Engineer: The target is a polymerase nucleotidyl transferase domain-containing protein from Alphaproteobacteria.

Target sequence: MTKLDPSALHILPRHLKMVKELLQRHLPDAEVWAYGSRVTGKGHEASDLDLVVRNPENLRVEIPGVAALKEAFAESDLPIQVDVVEWARIPESFHHNIEKKYVVVQDVDGRDLLAS

Starting minibinder: MSRRKIIILKLIEIIEEILKELYEFFKDYAKKNNNDPDEFLVDAMKSGRYRAYRRYRRNGSGFSYSNEDIYKYISLYIRLRKLRKYLKRLLLQ

A model of the two together, with the target as the first chain:
Amino acid sequence: MTKLDPSALHILPRHLKMVKELLQRHLPDAEVWAYGSRVTGKGHEASDLDLVVRNPENLRVEIPGVAALKEAFAESDLPIQVDVVEWARIPESFHHNIEKKYVVVQDVDGRDLLAS
Amino acid sequence: MSRRKIIILKLIEIIEEILKELYEFFKDYAKKNNNDPDEFLVDAMKSGRYRAYRRYRRNGSGFSYSNEDIYKYISLYIRLRKLRKYLKRLLLQ
């Protein structure tokens, strides 16, 4: 159950920038975590980027726009595959697996501080 | 942990190793042909199937290759990525 420092996420800076831009555009109010091989040290340039989308107001409630986000990743110039799951739609056992090691990629609190 | 989940995890590990080698091969291949590696890979991923093959052959859009082997490796890369996605989804069940 460990929130890791952002430096633990193995990804090229230019790819991460593209990911963050699409996340902000399509799901500005979502909390988004990276997990899986790119966070655990087992990743490489051809690994998936595994993301989970969370509704910070209620984790059991879906956030609209995930389908459009997935399409936007597919249409982008991003050369890596991004796999997006929804916290509200996956089993509780998978929640526990993700919580073991993750990096926060998008946090609503950080953007709120900048907006104020 | 079930024997099925153990087998699935081992399959994913092997696929990851193969994808890593293919990825490095494609980067080197793109560079040797004065193409951007990211652009080459994006085109391969979006075109994925038979349609990508036809575009390379018909249009000559910067990825025109006389050697049929590169298309087989692109097809393998795409198929392995799809299999990886399927196997990872099985772990959610």

Analyst: Every structure and outcome here is predicted, and none is measured.

Engineer: The first design changes binder arginine 84 to asparagine, in helix 4. On the target, the arginine hydrogen-bonds to the Ala46 backbone, lies against Ser47 and forms a salt bridge with Asp48. What happens?

Analyst: The predicted effect is negative, so the starting design remains the running best. Asn84 makes no lasting contact, and binder Lys88 loses its salt bridge to target Asp50. Asparagine probably lacks the reach and charge for this acidic patch.

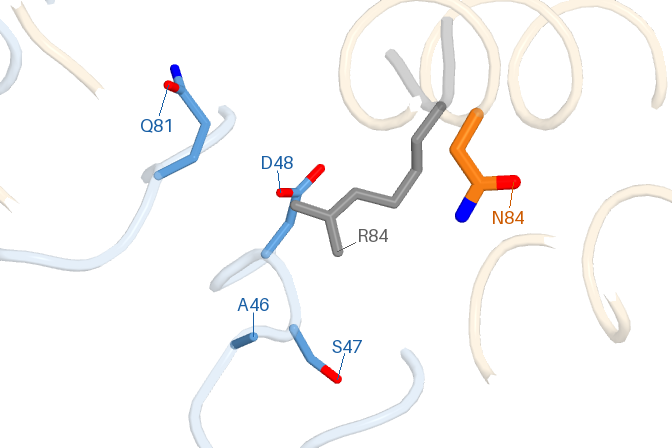
Arginine 84 to asparagine, with the old side chain gray, the new one orange, and target Ala46, Ser47, Asp48 and Gln81 blue. Throughout, dashed lines are the polar contacts of just the one model drawn; some don't hold up in repeat predictions, and the text doesn't count them.

Engineer: What about arginine 84 to glutamine, with lysine 46 to histidine in helix 2? That lysine touches target Glu75 and hydrogen-bonds to the backbone there and at Ser76.

Analyst: This design is predicted to bind far worse. It has no reliable placement on the target, perhaps because two long, positive anchors go at once.

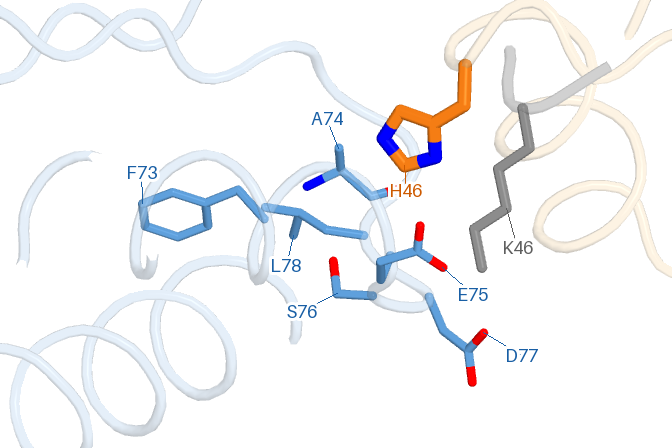
Lysine 46 to histidine, overlaid on the earlier pose beside target Glu75, Ser76 and Asp77.

Engineer: In helix 1, binder Tyr23 rests against target Glu45 and Ala46. How does tyrosine 23 to arginine fare?

Analyst: It is a much poorer predicted binder, with no dependable pose. Arginine could in principle pair with the glutamate, but a flat ring may fit this loop better.

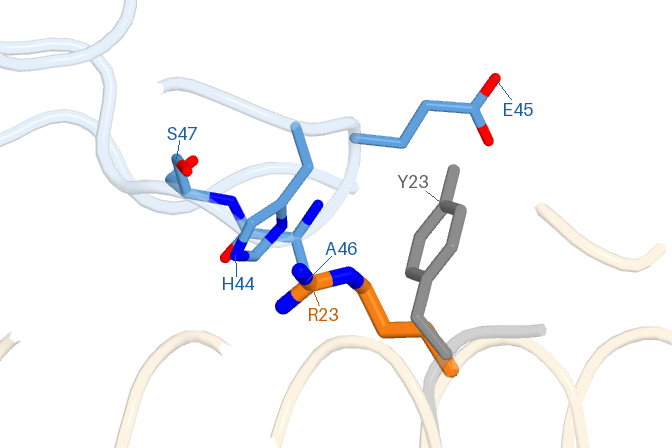
Tyrosine 23 to arginine, overlaid on the earlier pose near target Glu45 and Ala46.

Engineer: Take tyrosine 23 to phenylalanine instead, with lysine 85 to phenylalanine in helix 4. The lysine only grazes target Gln81 and Asp83.

Analyst: This is expected to be a much stronger binder, and it becomes the running best. Phe23 keeps the tyrosine's contacts, and Phe85 lies against target Asp83. Binder Leu41 now meets target Pro79, and binder Arg84 hydrogen-bonds to target Gln81, although binder Glu16 sits near the like-charged target Asp48. Closer packing may explain the gain, but neither substitution can be credited alone.

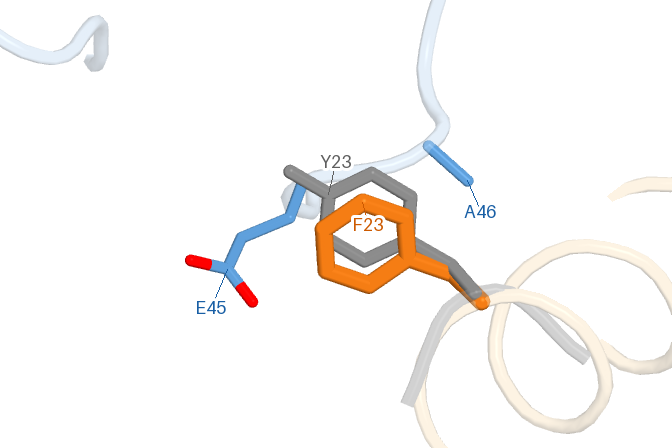
Tyrosine 23 to phenylalanine, with target Glu45 and Ala46.

Engineer: With both phenylalanines carried forward, what does lysine 20 to glutamate do? This helix 1 lysine leans on target His44.

Analyst: The predicted effect is strongly negative, and the binder's position becomes uncertain. The target loop already carries Glu45 and Asp48, so another acid may be repelled.

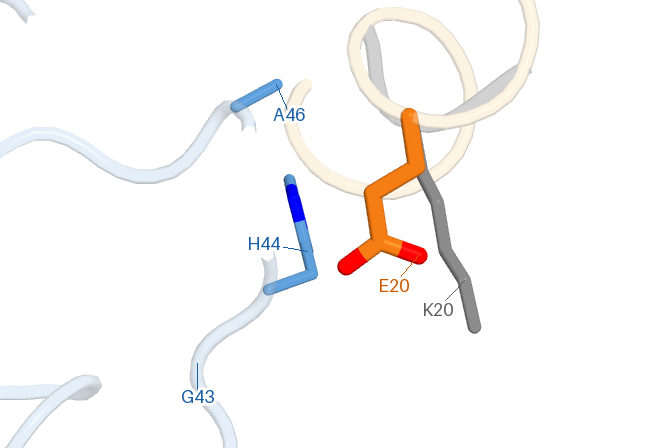
Lysine 20 to glutamate, overlaid on the earlier pose near target Gly43, His44 and Ala46.

Engineer: One turn away, binder Glu16 hydrogen-bonds to target His44 and Ser47, close to the negative Asp48. And glutamate 16 to alanine?

Analyst: That design is expected to be a far weaker binder. No convincing pose emerges, which suggests that the glutamate's hydrogen bonds outweigh any charge repulsion.

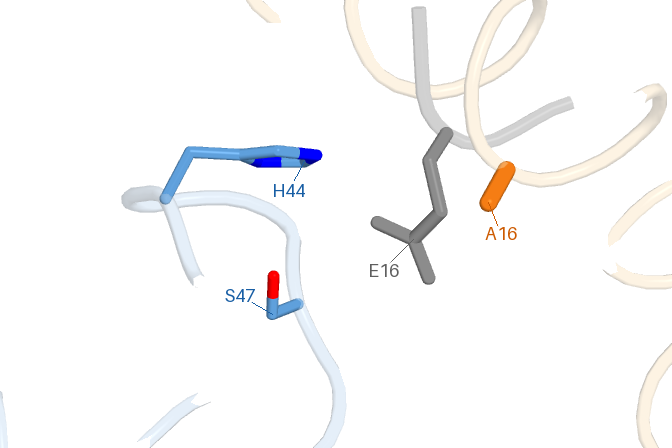
Glutamate 16 to alanine, with target His44 and Ser47.

Engineer: Near the end of helix 4, binder Leu92 nestles against target Ile90 and Phe94. What comes of leucine 92 to tyrosine?

Analyst: It is predicted to bind much worse. Tyr92 keeps target Phe94 but loses Ile90, and the bond from binder Arg84 to target Gln81 disappears. The bulky ring with its polar tip probably fits this hydrophobic patch poorly.

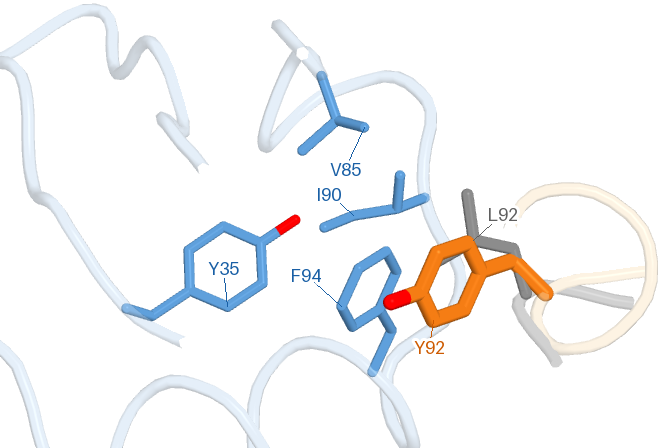
Leucine 92 to tyrosine, with target Tyr35, Val85, Ile90 and Phe94.

Engineer: Next come glutamate 16 to phenylalanine and lysine 88 to arginine. The glutamate bonds to the target's His44 loop, while the helix 4 lysine pairs with target Asp48 and Asp50.

Analyst: Together they give a far poorer predicted binder, without a trustworthy pose. Arginine keeps the charge, so the loss of Glu16 is the likelier cause, as the alanine design suggests. The arginine's own effect is unknown.

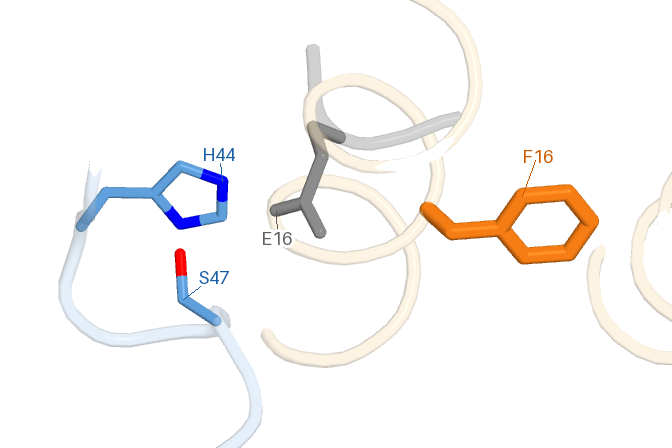
Glutamate 16 to phenylalanine, overlaid on the earlier pose beside target His44 and Ser47.

Engineer: How about aspartate 38 to alanine with arginine 81 to glutamine? In helix 2, the aspartate forms a salt bridge with target Arg14, hydrogen-bonds to His15 and touches Pro79. In helix 4, the arginine hydrogen-bonds to target Gln81.

Analyst: The predicted effect is negative. The binder shifts, leaving its Ala38 just brushing target Glu45 and its new glutamine brushing target Asp48. Target His44 loses its bonds to binder Glu16 and meets binder Phe23 and Tyr77 instead. The replaced residues probably help hold the original orientation.

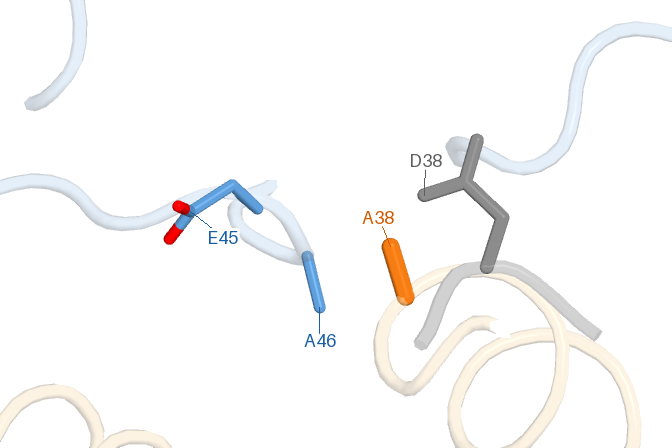
Aspartate 38 to alanine near target Glu45 and Ala46, with the old binder overlaid on the new pose.

Engineer: Consider phenylalanine 23 to leucine with lysine 46 to tryptophan. The ring covers target Glu45 and Ala46, and in the running best the lysine pairs with target Asp77 besides making its backbone bonds.

Analyst: This is expected to be a much weaker binder. Its placement is too uncertain to read contacts from. Losing the ring, the lysine's charge or both could be responsible.

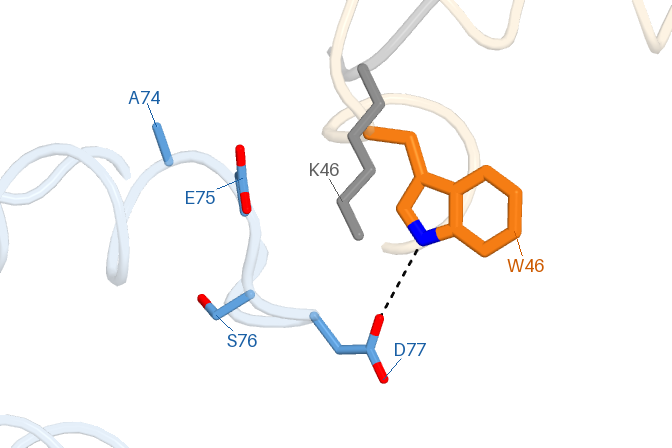
Lysine 46 to tryptophan, with target Ala74, Glu75, Ser76 and Asp77.

Engineer: Binder Leu91, in helix 4, has no persistent contact with the target. Does leucine 91 to glycine matter?

Analyst: The predicted effect is strongly negative. Gly91 makes no steady contact either, but binder Leu41 loses target Pro79, and binder Arg84 loses target Gln81. Flexible glycine may destabilize the helix that presents so much of the interface.

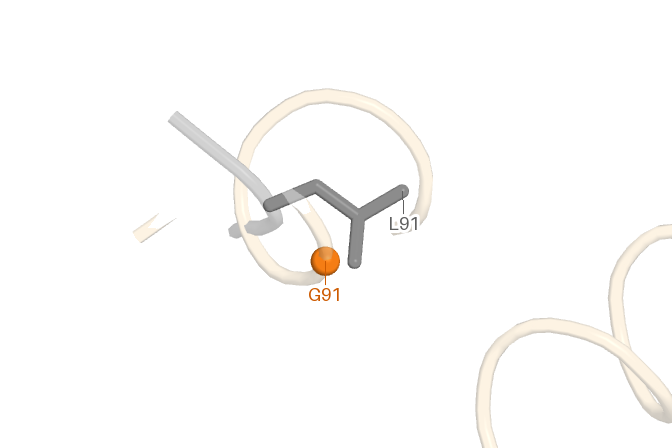
Leucine 91 to glycine, with no target residue near enough to draw.

Engineer: What about arginine 84 to glutamate? Here the arginine engages target Ala46, Ser47, Asp48 and Gln81.

Analyst: The design is predicted to bind far worse and finds no settled pose. An acid facing target Asp48 would probably be repelled. Like asparagine and glutamine, it also lacks arginine's length.

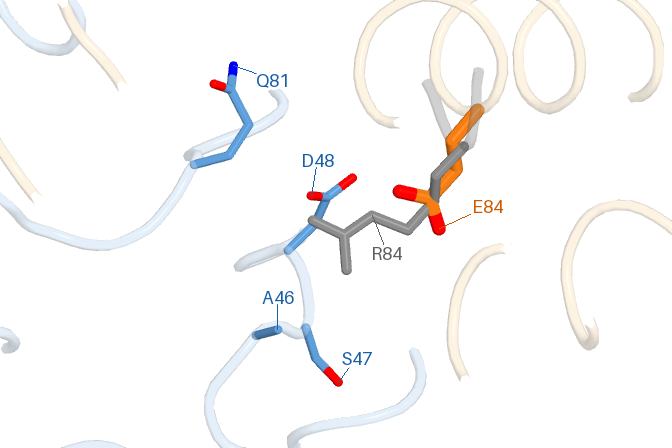
Arginine 84 to glutamate, with target Ala46, Ser47, Asp48 and Gln81.

Engineer: Another design combines phenylalanine 23 to arginine with valine 42 to threonine. The ring sits on target Glu45 and Ala46, and the helix 2 valine on target Asp77 and Pro79.

Analyst: It is a much poorer predicted binder. Arg23 keeps the ring's neighbors and adds a salt bridge to target Glu45, while Thr42 hydrogen-bonds to the target's Asp77 backbone. However, binder positions 41 and 42 both lose target Pro79, and binder Arg84 and Arg89 lose their bonds to target Gln81 and Asp83, respectively. The new polar contacts apparently cannot repay those losses.

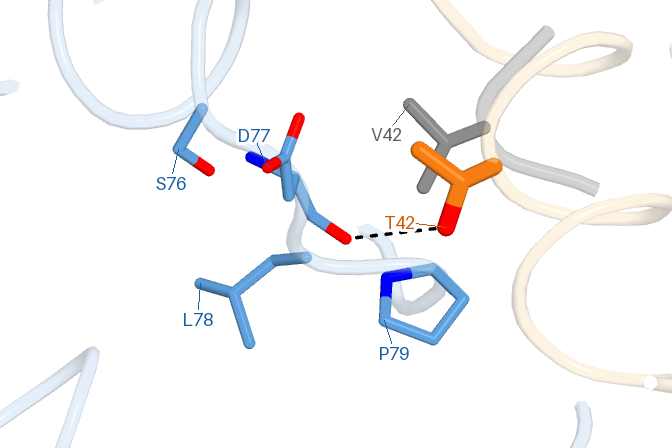
Valine 42 to threonine, with target Ser76, Asp77, Leu78 and Pro79.

Engineer: And leucine 19 to isoleucine with arginine 81 to glutamine? The helix 1 leucine hardly reaches target Ala46, whereas the arginine lies along target Gln81 and bonds to it.

Analyst: This one is predicted to bind worse. Ile19 stays marginal, and the new glutamine only skims target Gln81. Binder Met45 gains contact with target Ile80 and Gln81, but binder Arg84 loses its bond to the latter. Both designs lacking Arg81 suffer, which suggests it matters, though neither isolates it.

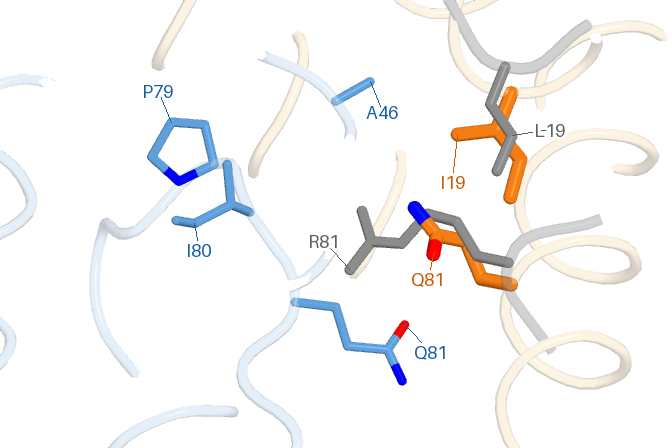
Arginine 81 to glutamine and leucine 19 to isoleucine, with target Ala46, Pro79, Ile80 and Gln81.

Engineer: What follows from leucine 41 to valine, in helix 2, plus leucine 92 to methionine? The first leucine touches target Pro79, the second target Ile90 and Phe94.

Analyst: Predicted binding is about the same, so the running best stands. Val41 still reaches target Pro79, and Met92 keeps target Phe94 while trading Ile90 for Val85. Both sites seem to tolerate these modest nonpolar substitutions.

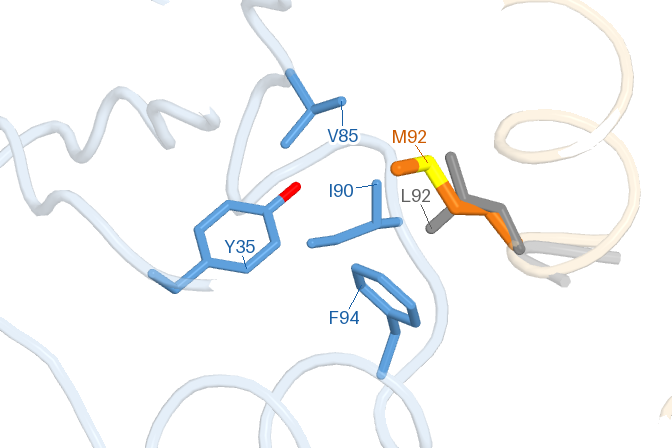
Leucine 92 to methionine, with target Tyr35, Val85, Ile90 and Phe94.

Engineer: Binder Pro37, in helix 2, makes no lasting target contact. How does proline 37 to isoleucine fare?

Analyst: It is predicted to bind better and becomes the running best. Ile37 has no steady contact either, but neighboring Asp38 now rests against target His15. Binder Arg81 and Arg89 gain hydrogen bonds to the target backbone at Pro79 and Val84, respectively. The benefit seems indirect, perhaps because removing proline lets helix 2 settle differently.

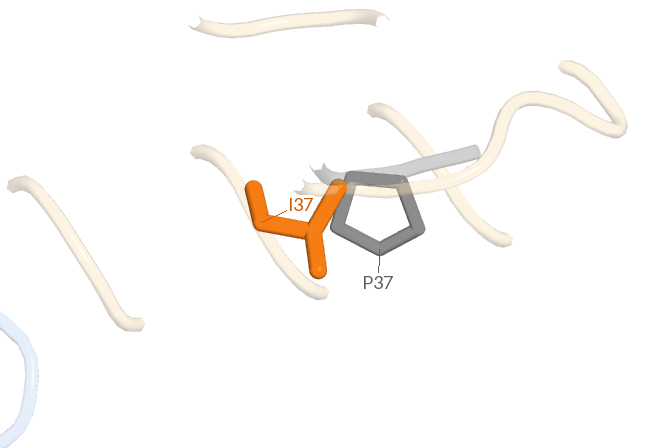
Proline 37 to isoleucine, with no target residue near enough to draw.

Engineer: Which design is best overall?

Analyst: The one carrying tyrosine 23 to phenylalanine, proline 37 to isoleucine and lysine 85 to phenylalanine. It is expected to be a far stronger binder than the start, and its interface is modelled with confidence.

Final sequence: MSRRKIIILKLIEIIEEILKELFEFFKDYAKKNNNDIDEFLVDAMKSGRYRAYRRYRRNGSGFSYSNEDIYKYISLYIRLRKLRFYLKRLLLQ

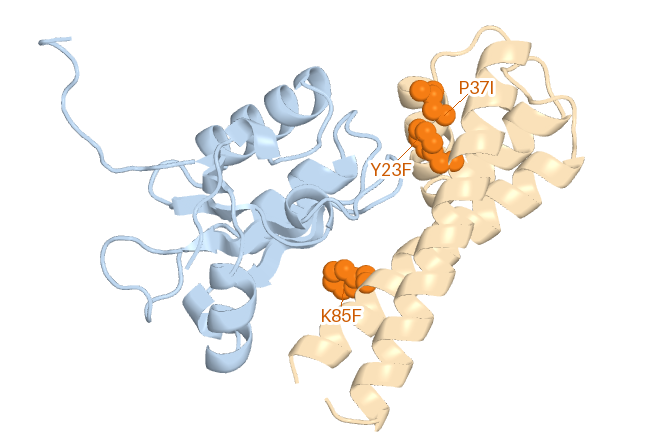
The final complex, with the target pale blue, the binder pale orange and side chains that differ from the start as orange spheres.

Engineer: What does this target want from a binder?

Analyst: The predictions favor long, positive side chains on binder helix 4: Arg84 and Lys88 at the target's Asp48 and Asp50 patch, Arg89 at target Asp83, and probably Arg81 at target Gln81. Binder position 92 suits leucine or methionine against target Phe94.

Along the target's His44 loop, they favor binder Glu16 for hydrogen bonds, Lys20, and a ring at 23, with Phe23 and Phe85 doing best as a pair. On helix 2, the best design keeps Asp38 facing target Arg14, Lys46 facing target Asp77, and nonpolar residues at 41 and 42 against target Pro79, though the evidence there comes from paired substitutions.

In the binder, the predictions argue against acids at 20 or 84, arginine at 23, tyrosine at 92, and giving up packing for new polar contacts. Residues away from the target count too: isoleucine is favored over proline at 37, and leucine over glycine at 91.